# A nanobody against a Dps-family protein

The starting design is a nanobody that sits against a helical face of the target, a DNA-binding ferritin-like protein (Dps family) from Saccharothrix coeruleofusca. All the structures and binding effects here come from prediction, with no laboratory measurement behind them.

Target sequence: MGIRDIIEGKKHWRAHVARVKALPPDYRIVYGEIQKYFFKVGPVNLPDGRLLSGIVDFFEEGAAAGRPVLELVGHDVAAFCDDLIKDSPTYTDIYRASLGGEPGKTS

Starting nanobody: QVQLQESGGGLVQPGGSLRLSCAASGFTFSDLFMRWYRQAPGEEREFVAFINISGTSTNYADSVKGRFTISRDNGKNTLYLQMNSLKPEDTAVYFCVAQSVGRRESWGQGTQVTVSS

The predicted pose of the binder on its target:
Amino acid sequence: MGIRDIIEGKKHWRAHVARVKALPPDYRIVYGEIQKYFFKVGPVNLPDGRLLSGIVDFFEEGAAAGRPVLELVGHDVAAFCDDLIKDSPTYTDIYRASLGGEPGKTS
Amino acid sequence: QVQLQESGGGLVQPGGSLRLSCAASGFTFSDLFMRWYRQAPGEEREFVAFINISGTSTNYADSVKGRFTISRDNGKNTLYLQMNSLKPEDTAVYFCVAQSVGRRESWGQGTQVTVSS
Repeated sequence: MGIRDIIEGKKHWRAHVARVKALPPDYRIVYGEIQKYFFKVGPVNLPDGRLLSGIVDFFEEGAAAGRPVLELVGHDVAAFCDDLIKDSPTYTDIYRASLGGEPGKTS
Repeated sequence: QVQLQESGGGLVQPGGSLRLSCAASGFTFSDLFMRWYRQAPGEEREFVAFINISGTSTNYADSVKGRFTISRDNGKNTLYLQMNSLKPEDTAVYFCVAQSVGRRESWGQGTQVTVSS
């Protein structure tokens, strides 16, 4: 919820939501799980909108080809999400680093 | 651009086994979702198997479940398909397919698998 409000251009966000609503029902359910997951995890690149819009692009292509959504993302949606952010810091990571000391101090 | 090279196809008797390999280059392999597709003559391409980036999530077409195993070695930039208990219905060209979210799929040239006595 809060991360959505940081994305600039409320018209851009409304257009994004409209694209999601136009997906087939099985795709919309999985997208909702993905969005909920990322809002919980909080990758720092989420507010630029490219991650979520890229997923909708991917889903639109899969739906147009008649593919089941789980062929695209696999049966473990959380694993799909973790793969997409594997090299991205999250707000949790940044918070823990600020509490736990200096990165790279110990070798 | 991803470049994909399949190998390991051939002629095998029913009940036999083959292991297909797909070597990837020109892109970071650990950013790629990987799939196998196959195409028999006169038919459309058919999904065979999927593996996620980390190798922790897989899924299969019902027709191959229990007989085929997809795996990957991110250290060697290689995708595998172990095919056991092969049937004549498995005869096809097998394609390695790579994709990252936000980019077009890349397809290999295919490797022929023929299951015949």

Numbering runs sequentially along each chain, without an antibody scheme. The binder's F33 and V101 cover a hydrophobic patch around the target's F58, F80 and L84, while its F50 lies on V73 and G74. CDR2 residues 52 to 54 hydrogen-bond to the target's D83. At the edges, the binder's D31 and E105 form salt bridges with the target's K86 and R67, respectively.

## The CDR2 tip and the base of CDR1

Round 1 changes the binder's I to K at position 53 and S to R at position 54, both hydrogen-bonded to the target's D83. For this variant, predicted affinity declines sharply. No reliable pose emerges. Positive charges might seem to suit an aspartate, but the target's K86 is also nearby and may repel them.

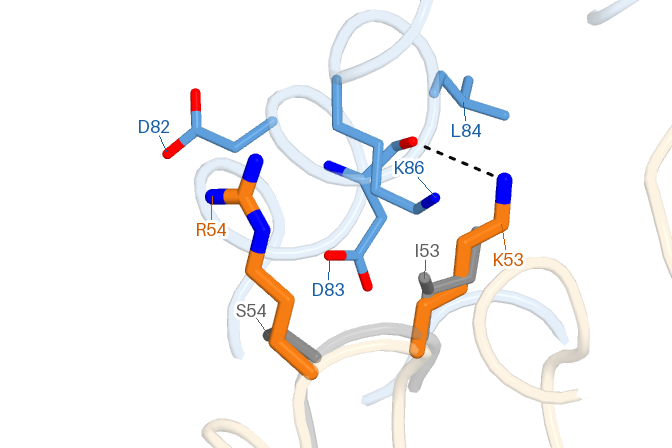
I to K at 53 and S to R at 54 near D83 and K86, with old side chains gray, new ones orange and target residues blue. Here and below, any dashes link polar atoms that lie close in one sampled model; some don't hold up in repeat predictions, and the text doesn't count them.

Round 2 substitutes R to T at position 35, where the arginine hydrogen-bonds to the backbone of the target's E71 and L72. The variant's predicted affinity rises above that of the starting design, and T35 is carried forward. Threonine only grazes E71, but the binder's Y37 gains a hydrogen bond to it, while V101 loses contact with the target's F80. Removing a long side chain probably gives Y37 room to reach the glutamate.

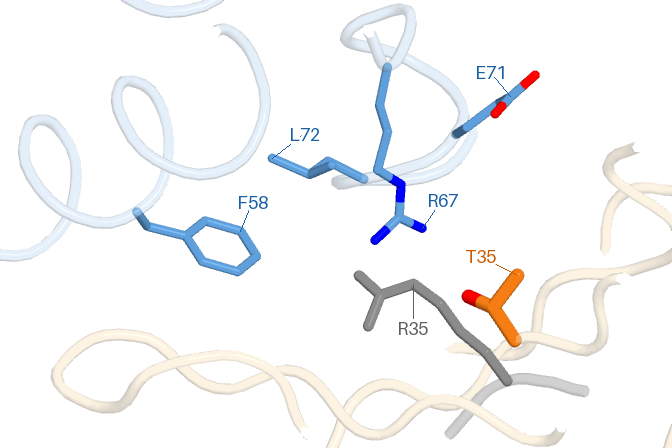
R to T at 35, with the target's R67, E71 and L72.

## CDR3 and the hydrophobic patch

Round 3 pairs F to M at position 50 with V to G at position 101. F50 rests on the target's V73 and G74, and V101 on G54, I55, F58 and L84. The pair is predicted to bind far more loosely than the best design so far. The nanobody adopts another pose, with M50 on the target's D57 and F58, and G101 skimming G49, R50 and S53. Weakening two hydrophobic anchors at once probably unseats it.

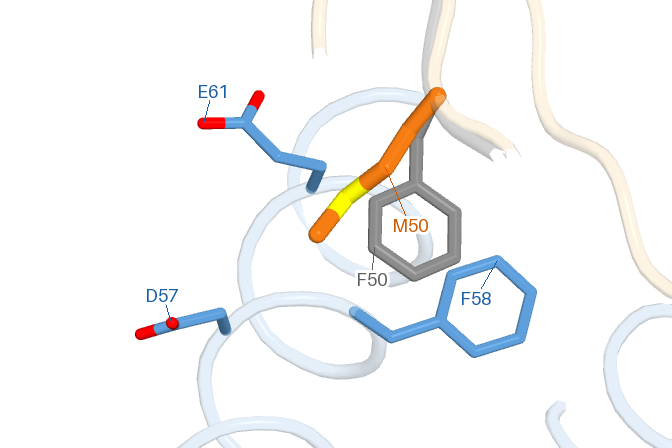
F to M at 50 by the target's D57, F58 and E61, with the earlier binder overlaid on the variant's pose.

Round 4 makes the substitution R to P at position 104, which only brushes the target's E61. The computed effect is inconsequential, and R104 stays. Proline makes no consistent target contact, so the arginine's light touch apparently contributes little.

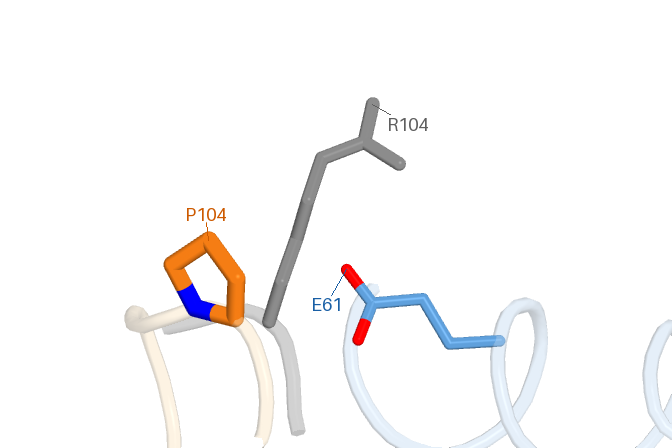
R to P at 104, with the target's E61.

Round 5 combines F to L at position 33 with G to R at position 102. F33 lies against the target's F80, D83 and L84, whereas G102 has no lasting contact. Modelled affinity declines. L33 reaches F58 and F80 but leaves D83 and L84, R102 just grazes L84, and the binder's V101 regains F80. Leucine may fill the site less well than the flat ring, though the arginine could share the blame.

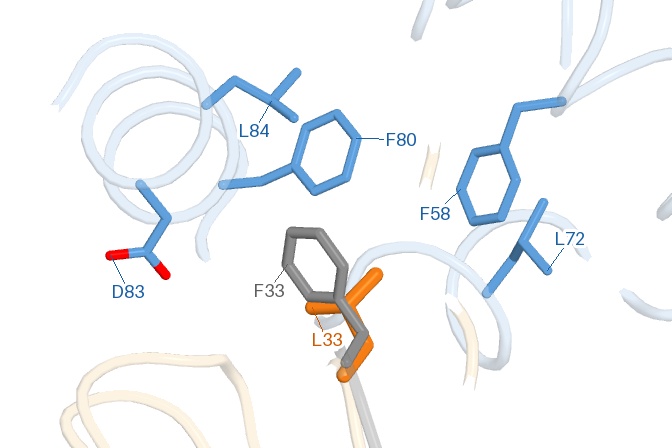
F to L at 33 among the target's F58, F80, D83 and L84.

## CDR2 and its CDR3 partners

Round 6 introduces I to R at position 53 and Q to Y at position 99. I53 lies against the target's D83 and K86, with a backbone hydrogen bond to D83, and Q99 rests on F58. Affinity is predicted to sink far below that of the best design so far. The new contacts look attractive: R53 forms a salt bridge with D87, and Y99 lies on F58 and L72, hydrogen-bonding to the L72 backbone. But R53 brings its charge close to K86, and the binder loses both D31's salt bridge to K86 and Y37's bond to E71. Those costs seem to outweigh the gains.

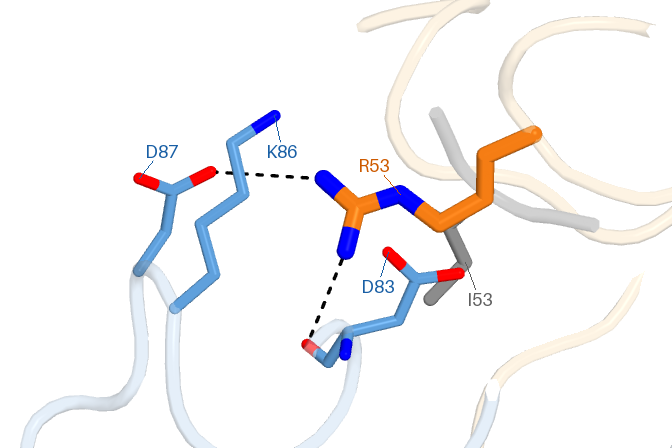
I to R at 53, with the target's D83, K86 and D87.

Round 7 changes the same positions, I to Q at 53 beside the target's D83 and K86, and Q to S at 99 on F58. This variant is predicted to bind more tightly than the best design so far, and both substitutions are kept. Q53 preserves the backbone bond to D83 and adds a hydrogen bond to K86, as does the backbone of the binder's S30. S99 still touches F58. A neutral amide plausibly engages the lysine without repulsion, although the credit cannot be divided between the two changes.

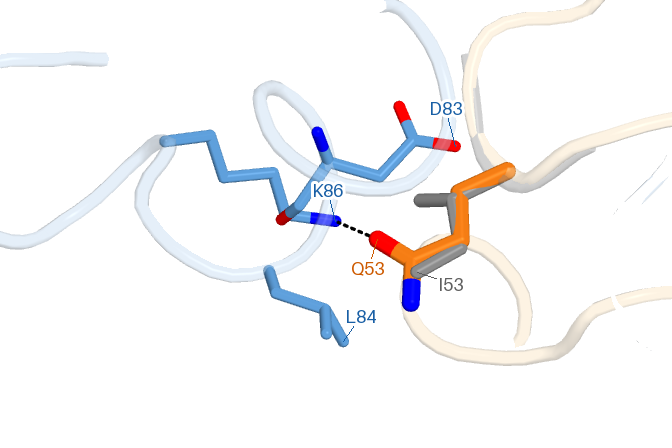
I to Q at 53, with the target's D83, L84 and K86.

Round 8 takes S to D at position 54 and S to I at position 57. By now S54 only grazes the target's D83, and S57 lightly touches H75, D76 and A79. The predicted effect is strongly detrimental. The nanobody moves, leaving D54 without a regular partner and I57 on the target's P25, D26 and I29. In the previous pose, aspartate might repel D83, or isoleucine might be too bulky.

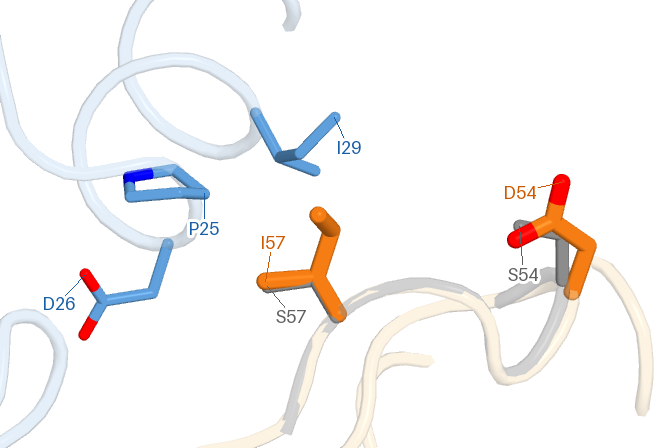
S to I at 57 and S to D at 54, with the target's P25, D26 and I29 and the earlier binder overlaid on the variant's pose.

Round 9 changes S to G at position 54 and S to N at position 100, serines in slight contact with the target's D83 and F58, respectively. Computed affinity drops steeply, and the complex has no dependable arrangement. Such light contacts do not explain so large a loss.

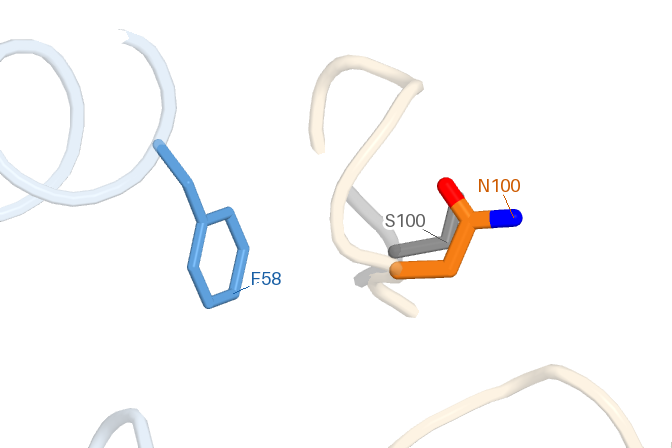
S to N at 100 near the target's F58, with the variant placed in the earlier design's pose.

## The binder's two central phenylalanines

Round 10 substitutes F to R at position 50, the ring lying on the target's V73 and G74. Predicted affinity falls far below that of the best design so far, with no convincing pose. Glycine leaves the target's backbone exposed, and a flat ring probably covers it better than a flexible, charged chain.

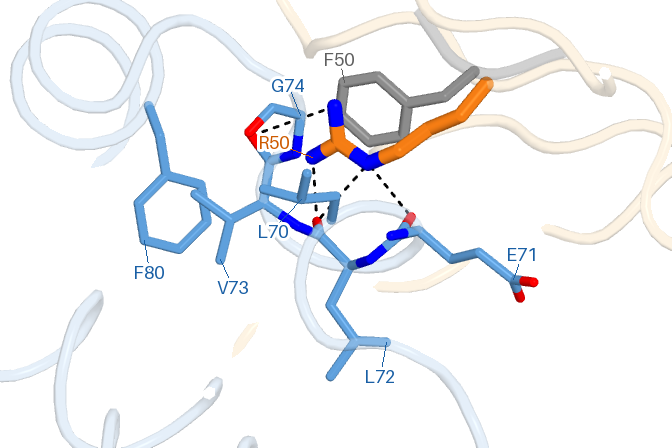
F to R at 50, beside the target's L70 to G74 and F80.

Round 11 makes F to Y at position 33, against the target's F80, D83 and L84. The variant is expected to bind much more loosely than the best design so far. Y33 stays on F80 and D83 and hydrogen-bonds to the F80 backbone, but it leaves L84, and the binder's N52 stops packing against D83. The site appears to fit phenylalanine so closely that one added hydroxyl disturbs its neighbours.

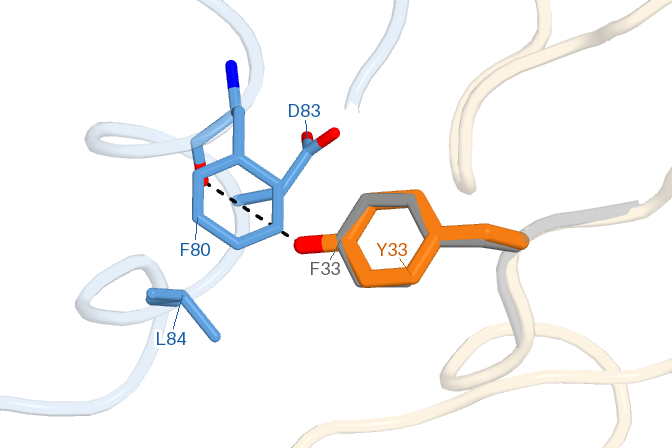
F to Y at 33, with the target's F80, D83 and L84.

Round 12 pairs T to S at position 35, which skims the target's E71, with F to L at position 50, on V73 and G74. The modelled verdict is strongly detrimental, and no pose can be trusted. Both changes look conservative, but losing the ring is the likelier cause, since methionine and arginine variants at 50 also fare badly.

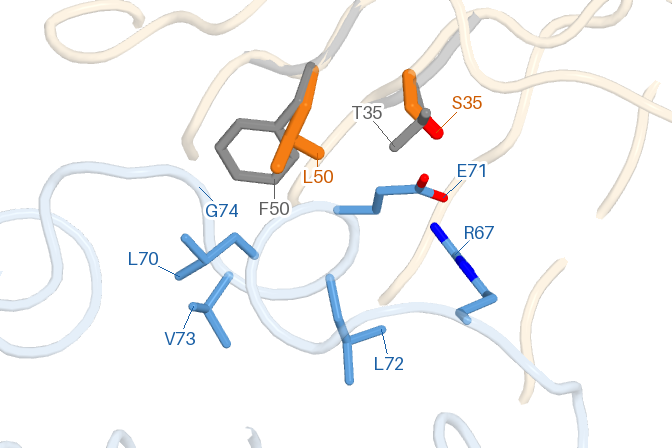
F to L at 50 and T to S at 35 near the target's R67 and L70 to G74, placed in the earlier design's pose.

## Around the target's D83 and K86

Round 13 changes Q to R at position 53, where glutamine links the target's D83 and K86. Predicted affinity declines sharply, and the binder finds no secure placement. With the arginine now isolated, the result supports the inference from rounds 1 and 6 that positive charge beside K86 is unwelcome.

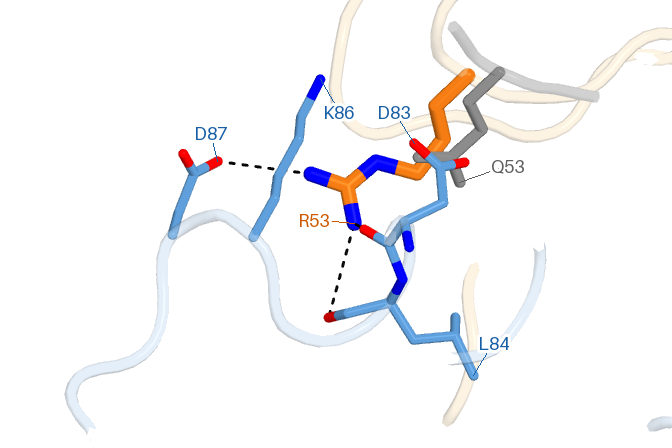
Q to R at 53, with the target's D83, K86 and D87.

Round 14 substitutes N to D at position 52, which presses on and hydrogen-bonds to the target's D83. Affinity is computed to sink well below that of the best design so far, leaving the pose unresolved. The shape hardly changes, so the likely problem is that a hydrogen-bond donor becomes a carboxylate facing another carboxylate.

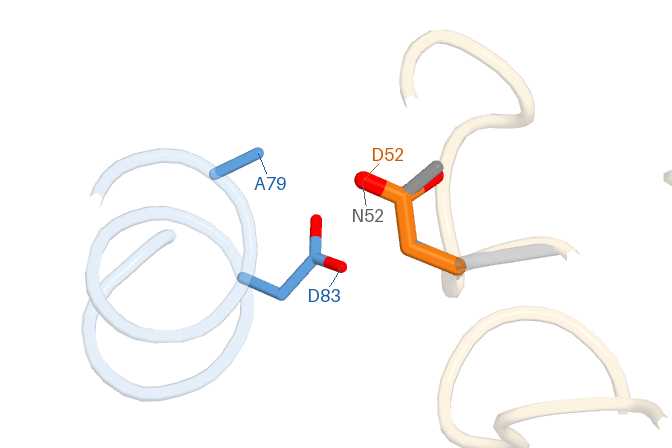
N to D at 52 near the target's A79 and D83, placed in the earlier design's pose.

Round 15 makes Q to D at position 53, again the residue bonded to the target's D83 and K86. Binding is predicted to be far looser than for the best design so far, with no credible pose. Aspartate might pair with K86, but it is shorter and would sit near D83. Between these opposite charges, a neutral residue seems to work best.

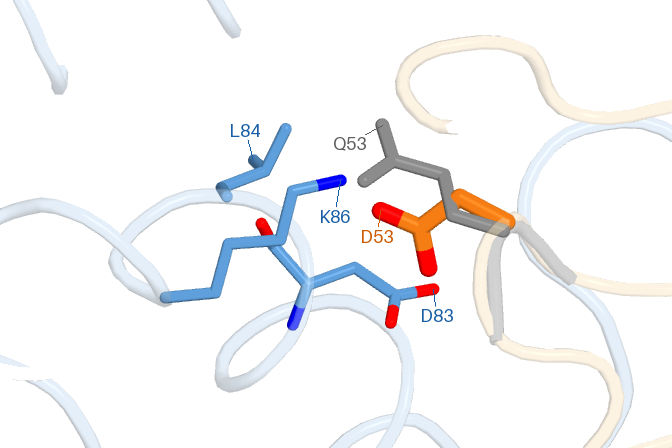
Q to D at 53 near the target's D83 and K86, placed in the earlier design's pose.

## The hydrophobic patch and its rim

Round 16 combines S to A at position 57, lightly touching the target's H75, D76 and A79, with E to Y at position 105, salt-bridged to R67. The predicted effect is severely detrimental, and the docking becomes uncertain. Losing the salt bridge is a plausible cause, though the alanine may contribute.

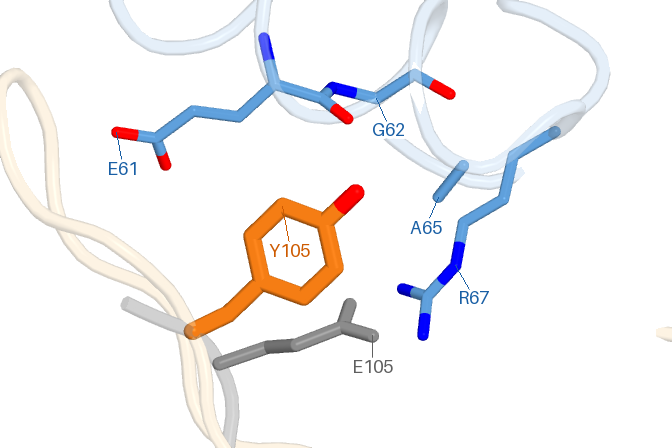
E to Y at 105, with the target's E61, A65 and R67.

Round 17 changes F to E at position 33, the ring on the target's F80, D83 and L84. Modelled affinity falls steeply, and no clear pose remains. Glutamate would bury a charge in a hydrophobic site beside D83, probably paying for both desolvation and repulsion.

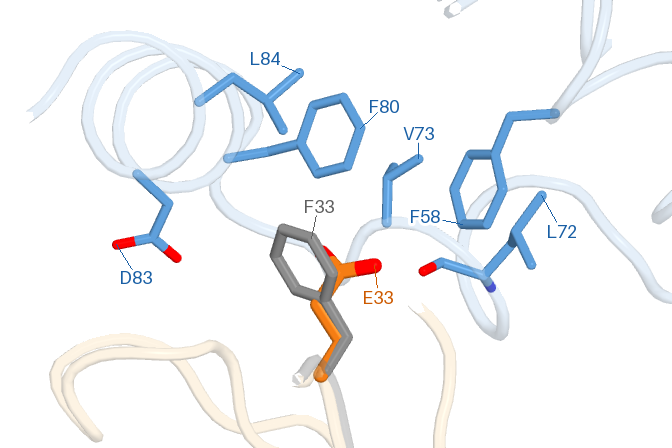
F to E at 33 among the target's F80, D83 and L84, placed in the earlier design's pose.

Round 18 takes N to G at position 59, which rests on the target's H75, and R to A at position 104, which brushes E61. Predicted affinity ends up far below that of the best design so far, without a reliable pose. Since position 104 tolerates proline, the glycine is the stronger suspect: it removes the H75 contact and may loosen the strand.

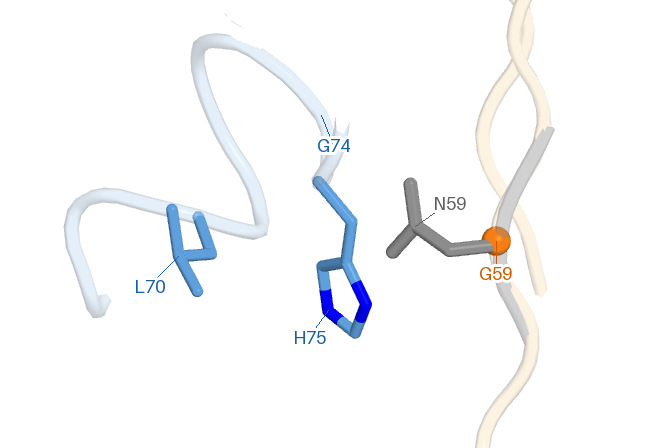
N to G at 59 near the target's G74 and H75, placed in the earlier design's pose.

Round 19 pairs D to Y at position 31, salt-bridged to the target's K86 though close to D87, with S to T at position 99, on F58. The variant is expected to bind much more loosely than the best design so far, and its placement is unsettled. Tyrosine cannot keep the salt bridge, and threonine's branch might crowd F58, but neither is tested alone.

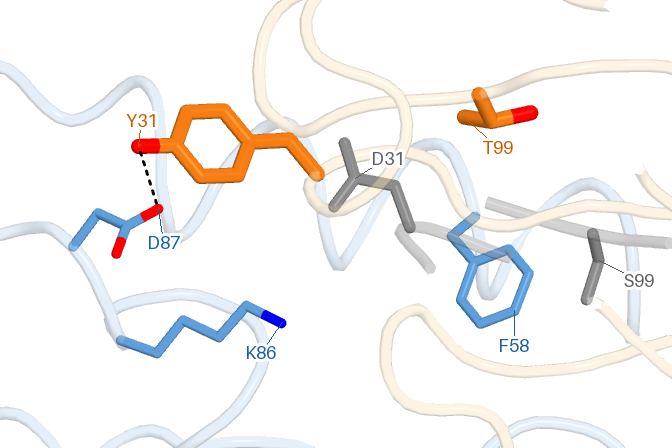
D to Y at 31 and S to T at 99, with the target's F58, K86 and D87.

## What this target wants

The best design overall comes from round 7 and carries R to T at 35, I to Q at 53 and Q to S at 99. It is predicted to bind far better than the start, with moderate confidence in the modelled interface.

Final nanobody: QVQLQESGGGLVQPGGSLRLSCAASGFTFSDLFMTWYRQAPGEEREFVAFINQSGTSTNYADSVKGRFTISRDNGKNTLYLQMNSLKPEDTAVYFCVASSVGRRESWGQGTQVTVSS

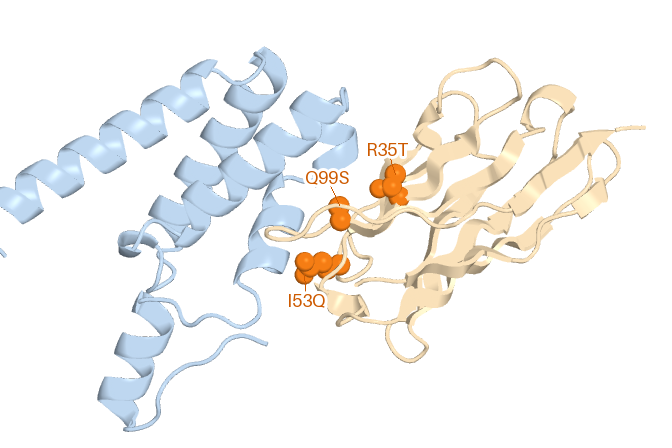
The final complex, with the target pale blue, the binder pale orange and the side chains that differ from the start as orange spheres.

The predictions favor a hydrophobic centre: binder F33 on the target's F80 and L84, F50 on V73 and G74, and V101 on G54, F58 and L84. They favor neutral amides at binder positions 52 and 53 for the target's D83 and K86, and a compact threonine at 35, with Y37 bonded to the target's E71. On evidence from paired substitutions only, they also favor serine at 99, N59 against the target's H75, and acids at 31 and 105 to meet K86 and R67.

They argue against replacing either central phenylalanine, even conservatively, and against an acid at 52 or either charge at 53. A new hydrogen bond or salt bridge appears to be a poor bargain here when it disturbs the contacts already in place.